# Side-chain swaps in a minibinder against a DUF721 protein

The target is a DUF721 domain-containing protein from Reichenbachiella.

Target sequence: MAKRKPHAASIRNQNTATVKDVIDAMLKSYNLSKKFDQTTLLATWNKIMGKAIANRTSKLEVRNNILIVTLNSAPLKHELNQSRYKVLELLEKEFGKPVVKDVLFV

Starting binder sequence: SMKELLQRFLQAYKELSKTDDNKEQLRLAKIMADTAEEMKAEYDRNGAAGLTPQEAEQAAMIIALRKPFREIYDYHAKLSQ

A model of the two together, with the target as the first chain:
């Protein structure tokens, strides 16, 4: 199967498809959708959460579709774990879709 | 710098994911395509200097996909004209 055919076929078959739809289809055809979005989350964490949290974040990773955030502040860690749902909601708003299934502050 | 280019691309990508306005989507796709090409040029000059390993991996993915990003923008820009 020609490697560009999935991209060209997706574009050609969906003349009403939005740019967003075509980019998403392209990433899916390379099996990169989840990795691209999760890597984007990791690379933009500082902008999403703001400087106070970013400065206290020592490590970020995604494991088994769970965002794991290592914080160097016990009070902040406790507070954010209690507000886990609000953090997930913020992440979904930033991406327009769920990117991880859960977040843990460790 | 490569870090500034990476952030520009990723911010445009996130904004694209949140908007339903076709004109805004086209604007953002242009930023993504142009920035991916600039990232290739910057990578050829300086590599991944100033990036964490995670940022370097993301930059490499974006650079590898620069031609698809260009093609998607070019196609939709032509349709809007």
């Amino acid at each position: 199967m020609a490697k560009r055919k999935p991209h060209a076929a997706s574009i050609r078959n969906q003349n009403t498809a939005t740019v967003k739809d075509v980019i998403d289809a392209m990433l899916k055809s390379y099996n990169l959708s989840k990795k691209f979005d999760q890597t984007t989350l990791l690379a933009t964490w500082n902008k999403i959460m703001g400087k106070a949290i970013a400065n206290r974040t020592s490590k970020l990773e995604v494991r088994n579709n769970i965002l794991i955030v290592t914080l160097n502040s016990a009070p902040l860690k406790h507070e954010l774990n209690q507000s886990r749902y609000k953090v997930l909601e913020l992440l979904e708003k930033e991406f327009g879709k769920p990117v991880v299934k859960d977040v843990l502050f460790v | 710098s490569m870090k500034e280019l990476l952030q520009r691309f990723l911010q445009a990508y996130k904004e694209l994911s949140k908007t339903d306005d076709n004109k805004e989507q086209l604007r953002l796709a242009k930023i993504m395509a142009d920035t991916a090409e600039e990232m290739k040029a910057e990578y050829d000059r300086n590599g991944a200097a100033g990036l964490t390993p995670q940022e370097a991996e993301q930059a490499a993915m974006i650079i590898a996909l620069r031609k698809p990003f260009r093609e998607i923008y070019d196609y939709h820009a032509k349709l809007s004209q």

All structures and binding effects described here are computed predictions, and none has been measured.

## Y13L

Against the target, Y13L makes for a worse predicted binder. On the binder's first helix, tyrosine lies against target L27, F36 and T40 and hydrogen-bonds to D37. Leucine keeps only L27, and binder F9 loses target F36. In this setting, the shorter side chain probably covers too little surface.

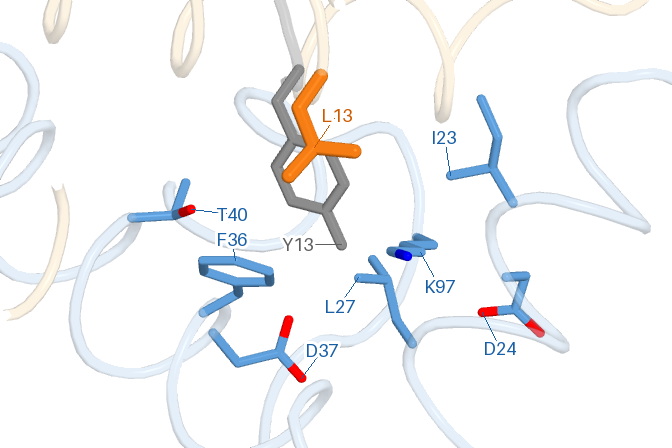
Y13L near target L27, F36, D37 and T40, with the old side chain gray, the new one orange and target residues blue. The close-ups each come from a single predicted structure, whose polar contacts are dashed; only those that persist from model to model count as bonds in the text.

## S17F

S17F greatly weakens predicted binding. The small serine on helix 1 only grazes target K20 and F95. A phenyl ring may be awkward here, but the variant has no reliable bound model to show why.

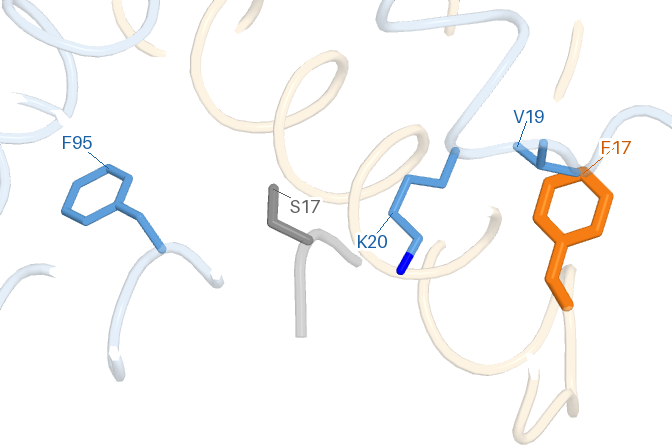
S17F laid onto the earlier pose, beside target V19, K20 and F95.

## Y13F + Q25Y

With Y13F + Q25Y in place, the binder is predicted to fall far short of the parent sequence. Phenylalanine lacks the hydroxyl that bonds to target D37, and tyrosine replaces the helix 2 glutamine that bonds to the backbone of target V19 and K20. Either loss could matter, but the new complex is too uncertain to interpret.

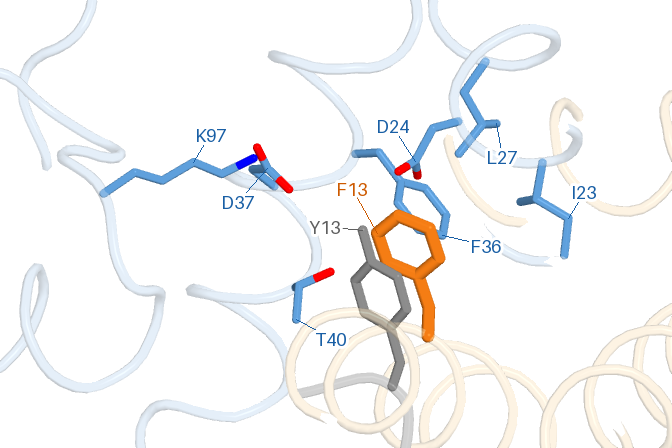
Y13F among target L27, F36, D37 and T40.

## Y13R + N22D + Q25I + I72M

Grafting Y13R + N22D + Q25I + I72M onto the parent sequence greatly loosens its modelled grip. Arginine forms a salt bridge with target D37 but sits near the like charge of K97. Binder D22 bonds to target T16, while I25 gives up the backbone hydrogen bonds and M72 trades target M26 for V19. Repulsion and lost bonds may outweigh the gains.

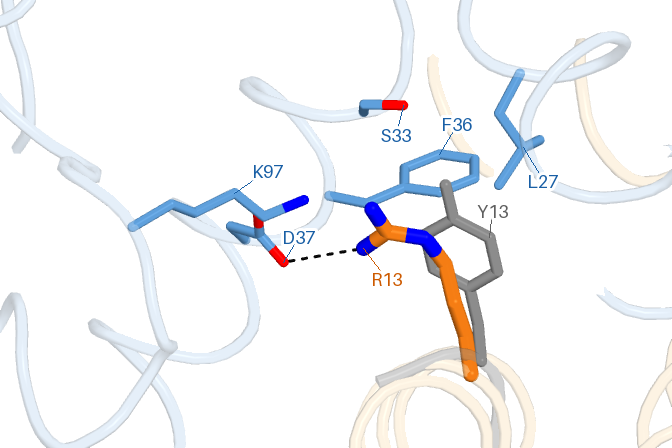
Y13R near target D37 and K97, with the old binder laid onto the new pose.

## E57R + F69Y + I72V + H76W

The predicted effect of E57R + F69Y + I72V + H76W on binding is strongly negative. In the parent sequence, E57 pairs with target K35, and the other swapped helix 3 residues cover target V19, V22, I23 and M26. Charge reversal and disturbed packing are plausible causes, though the variant cannot be placed reliably.

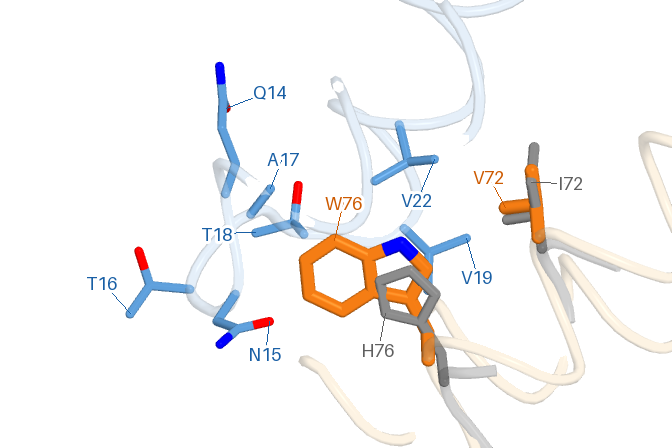
I72V + H76W laid onto the earlier pose, near target T18, V19 and V22.

## Q54L

Q54L makes for an essentially unchanged binder in the prediction. Glutamine on helix 3 brushes target T39 and L42, whereas leucine settles against L42. The added hydrophobic contact brings no clear benefit, and the parent sequence keeps Q54.

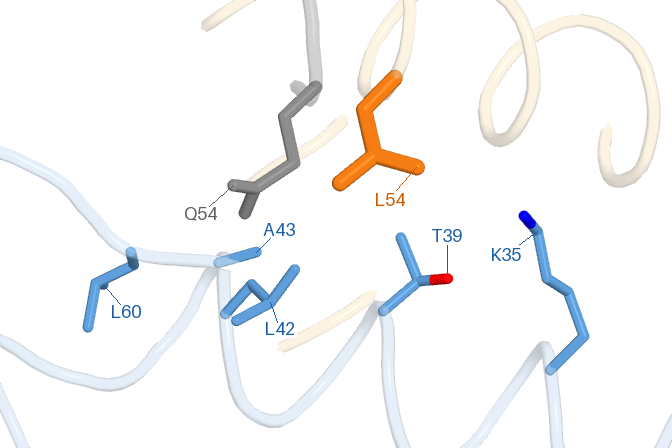
Q54L beside target T39 and L42.

## L65M

L65M weakens computed binding. Leucine on helix 3 rests on target M26 and Y30. Methionine keeps Y30 and reaches L27, L32 and F36, but leaves M26. Touching more residues does not ensure a better fit, perhaps because a flexible side chain costs more to hold still.

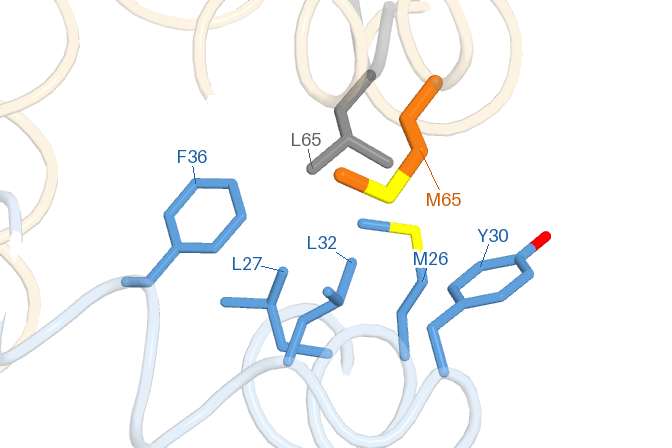
L65M among target M26, L27, Y30, L32 and F36.

## K14F

With K14F in place, the binder is predicted to outperform the parent sequence. Lysine on helix 1 lies along target T40, T44 and F95 and forms a salt bridge with E94. Phenylalanine sacrifices that bridge but touches all these residues, plus target K47 and I48. Binder E15 also gains a salt bridge with target K47. The ring appears to fill this partly hydrophobic patch better, and the variant becomes the parent sequence.

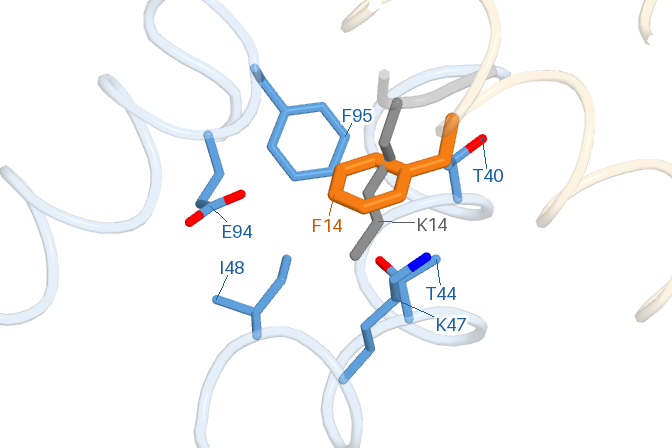
K14F among target T40, T44, K47, I48, E94 and F95.

## F14A

Grafting F14A onto the parent sequence loosens its predicted grip. Alanine scarcely reaches target T40 and loses the ring's other contacts. The binder's E15 salt bridge and its Q7 and Q58 hydrogen bonds also disappear. This supports the inference that position 14 needs bulk, and F14 stays.

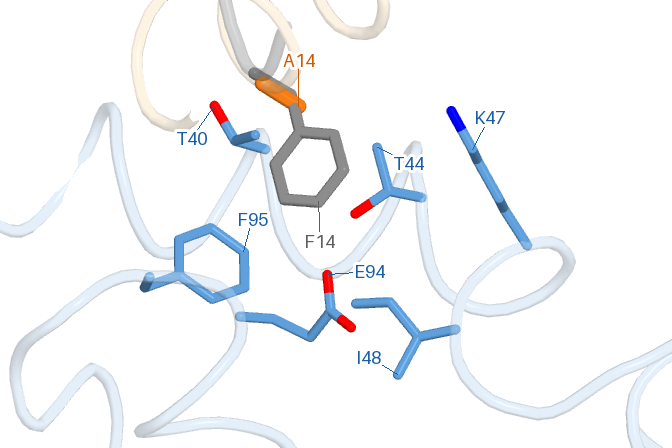
F14A facing target T40, T44, I48 and F95.

## E15D + F69Y

The computed effect of E15D + F69Y on binding is strongly negative. Aspartate preserves the salt bridge to target K47, while the ring at binder position 69 keeps target M26 and exchanges F36 for I23. A hydroxyl among hydrophobic side chains may be costly, but the contacts do not explain so large a drop.

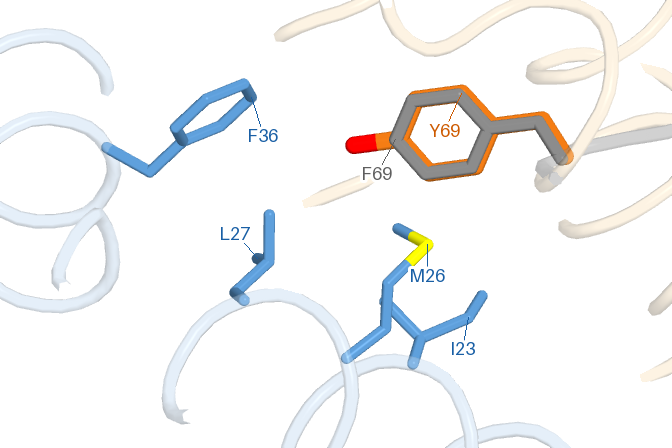
F69Y near target I23, M26, L27 and F36.

## Q54H

Against the target, Q54H makes for a much worse predicted binder. Histidine meets target L42, which glutamine only skims, and binder Q7 loses its bond to the backbone of target A43. Leucine reaches L42 without penalty in the starting design, so that contact alone does not account for the result.

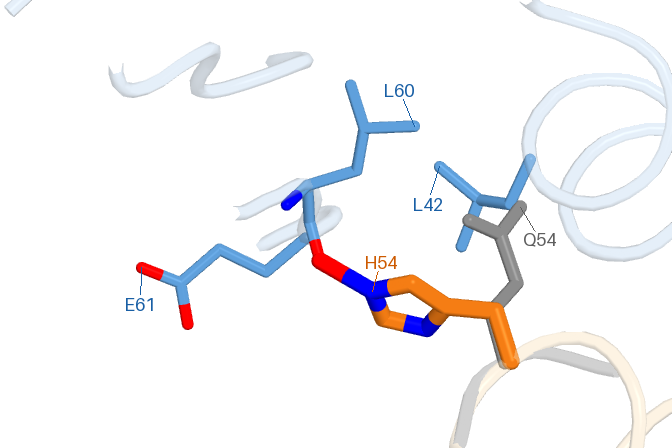
Q54H near target L42, L60 and E61, with the old binder laid onto the new pose.

## Q25L + F69R + E71A + I72T

Q25L + F69R + E71A + I72T sharply weakens predicted binding and yields no dependable complex. Leucine cannot reproduce glutamine's bond to the backbone of target K20. Arginine and threonine replace hydrophobic residues that cover target M26 and its neighbors, probably a poor exchange. Binder E71 has no lasting target contact to lose.

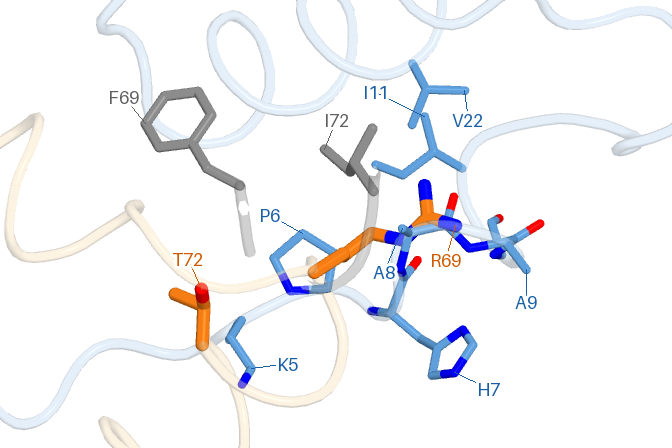
F69R + I72T laid onto the earlier pose, near target A8, I11 and V22.

## S17W + Q58Y + K67E + H76F

With S17W + Q58Y + K67E + H76F in place, the binder is expected to underperform the parent sequence. Tryptophan extends beyond serine's reach to target D24 and K97, tyrosine loses glutamine's bond to target T39, and phenylalanine adds target A17 and T18. Binder position 67 stays out of contact, while Q7 loses its bond to target A43. The lost bonds may count, but no single swap can be blamed.

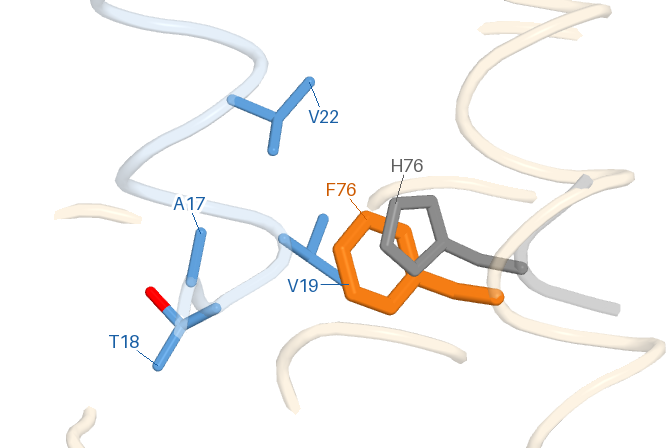
H76F beside target A17, T18, V19 and V22.

## L10T + L16I + S17E + K18Y

Grafting L10T + L16I + S17E + K18Y onto the parent sequence loosens its computed grip. Binder L10 fits against target T39, T40 and A43, and L16 against target K20, whereas their replacements make only glancing contacts. Glutamate pairs with target K20 but approaches the negative D24, and tyrosine turns the salt bridge with target E94 into a backbone hydrogen bond. Thinner packing along helix 1 may contribute.

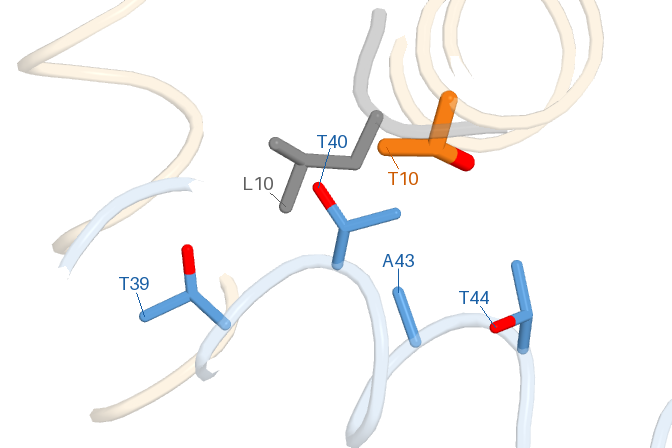
L10T facing target T39, T40, A43 and T44.

## Q11E + Q58Y

The predicted effect of Q11E + Q58Y on binding is positive. Binder position 11 remains at the fringe, near target A43. On helix 3, tyrosine gives up target F36 and the hydrogen bond to T39, but spans K35, T39 and L42. Binder M61 and L65 gain target F36 and M26, respectively. Broader packing may help, although neither swap is tested alone. Both enter the parent sequence.

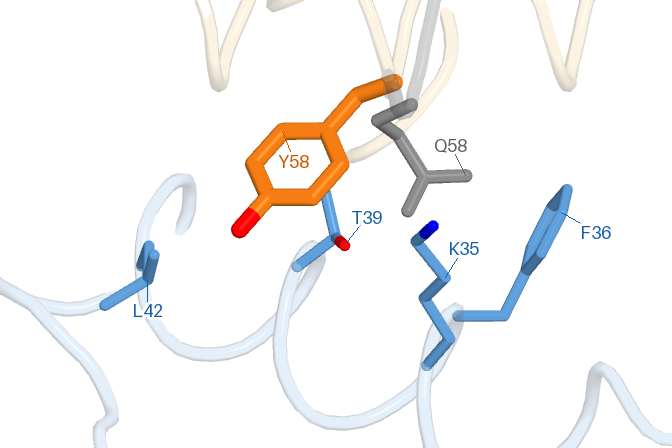
Q58Y beside target K35, F36, T39 and L42.

## L10Y + F14S + L16D + Y58L

L10Y + F14S + L16D + Y58L makes for a far worse predicted binder, with no trustworthy placement on the target. Serine removes the ring that covers target T44, I48 and F95, a likely cost given F14A. The other swaps alter side chains resting on target K20, T39 and A43, so the damage may be shared.

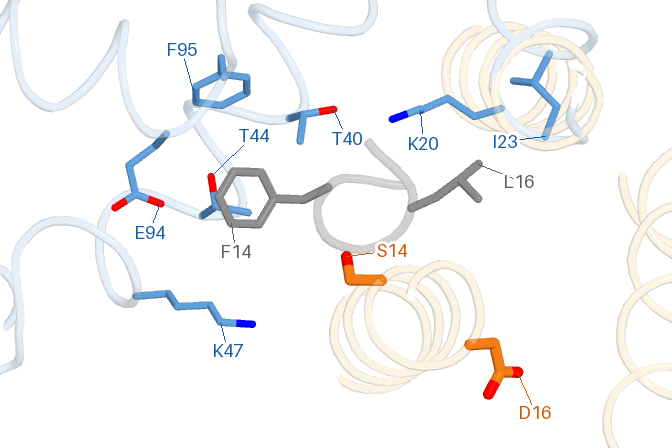
F14S + L16D laid onto the earlier pose, near target K20, T44 and F95.

## F9R + F14M + Y75G + L79I

F9R + F14M + Y75G + L79I greatly weakens modelled binding. Arginine loses target F36, and methionine touches target E94 and F95 but misses T40, T44 and I48. Isoleucine picks up target R12. Binder position 75 has no stable contact either way, though glycine could destabilize helix 3. Lost aromatic packing is another plausible cause.

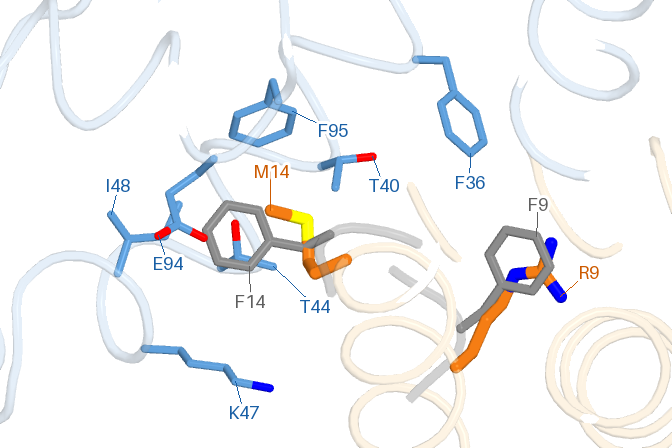
F9R + F14M near target F36, T44, I48 and F95.

## Q7N + Y13L + R45K + Y58S

With Q7N + Y13L + R45K + Y58S in place, the binder is predicted to outperform the parent sequence, and all four swaps are kept. Serine leaves target K35 and L42 but meets F36 and hydrogen-bonds to T39. Asparagine loses the bond to target A43, leucine keeps target L27 and F36 while losing D37 and T40, and binder position 45 remains outside the interface.

Elsewhere, binder L16 gains target I23 and binder H76 bonds to the backbone of target A17, while binder F9, M61 and L65 shed contacts. These mixed changes identify no single cause. Y13L alone is unfavorable in the starting design, so its effect may depend on its surroundings or be offset by the other swaps.

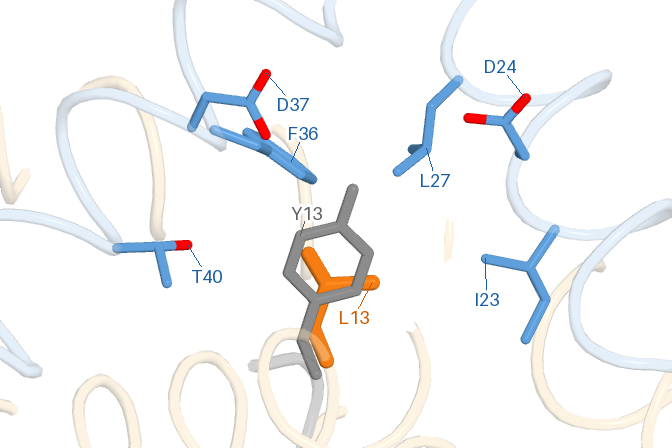
Y13L among target L27, F36, D37 and T40.

## E15K + T19Y + L65F + Y75F

Grafting E15K + T19Y + L65F + Y75F onto the parent sequence greatly loosens its predicted grip. Lysine reverses the charge that pairs with target K47. Larger rings replace binder T19, whose loop backbone bonds to target K20, and binder L65, which rests on target Y30. Binder Y75 has no steady partner. Repulsion or crowding could be responsible, but no reliable complex emerges to distinguish them.

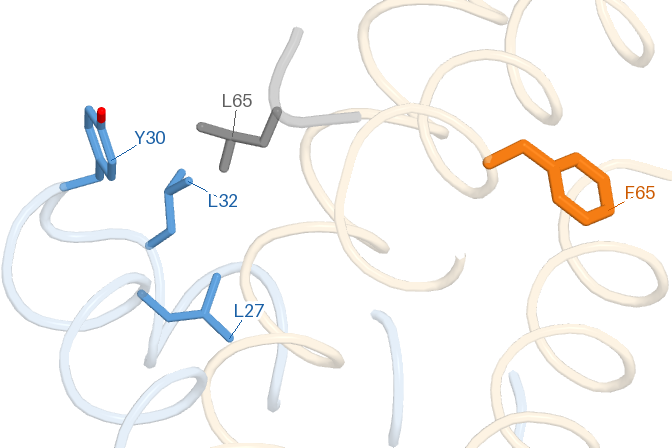
L65F laid onto the earlier pose, near target L27, Y30 and L32.

## The resulting design

The best design carries Q7N + Q11E + Y13L + K14F + R45K + Q58S relative to the start. It is predicted to bind far better, and its interface is modelled with confidence.

Final binder sequence: SMKELLNRFLEALFELSKTDDNKEQLRLAKIMADTAEEMKAEYDKNGAAGLTPQEAESAAMIIALRKPFREIYDYHAKLSQ

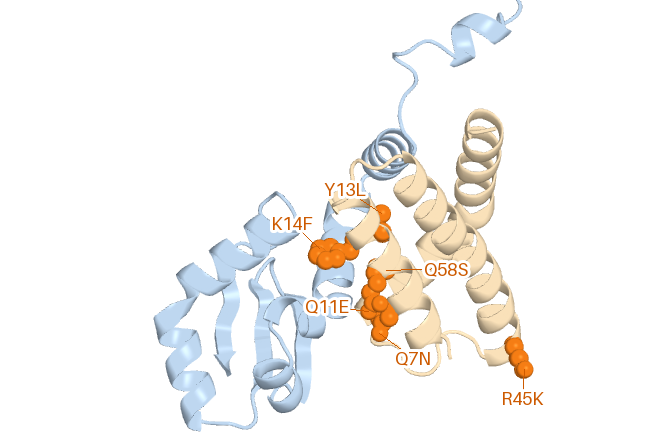
The final complex, with the target pale blue, the binder pale orange and side chains that differ from the start as orange spheres.

## What the target wants from a binder

On binder helix 1, the predictions favor phenylalanine at position 14, against target T40, T44, I48 and F95. It is the only swap that helps when tested alone. Leucines at binder positions 10, 13 and 16 extend this hydrophobic face. Binder M32, M61, I62, L65, P68, F69 and I72 cover the nonpolar target surface running from V22 to F36. Binder position 58 is more permissive, as both tyrosine and serine appear in improved variants.

Around this core, the favored design pairs binder E15, K18, D20 and E57 with target K47, E94, K20 and K35, respectively. Binder Q25 and H76 supply hydrogen bonds to the target backbone.

The predictions disfavor alanine at binder position 14, phenylalanine at 17, histidine at 54 and methionine at 65. Less certainly, because the swaps come in groups, they also argue against reversing paired charges, replacing Q25, or putting polar groups at positions 10, 69 and 72.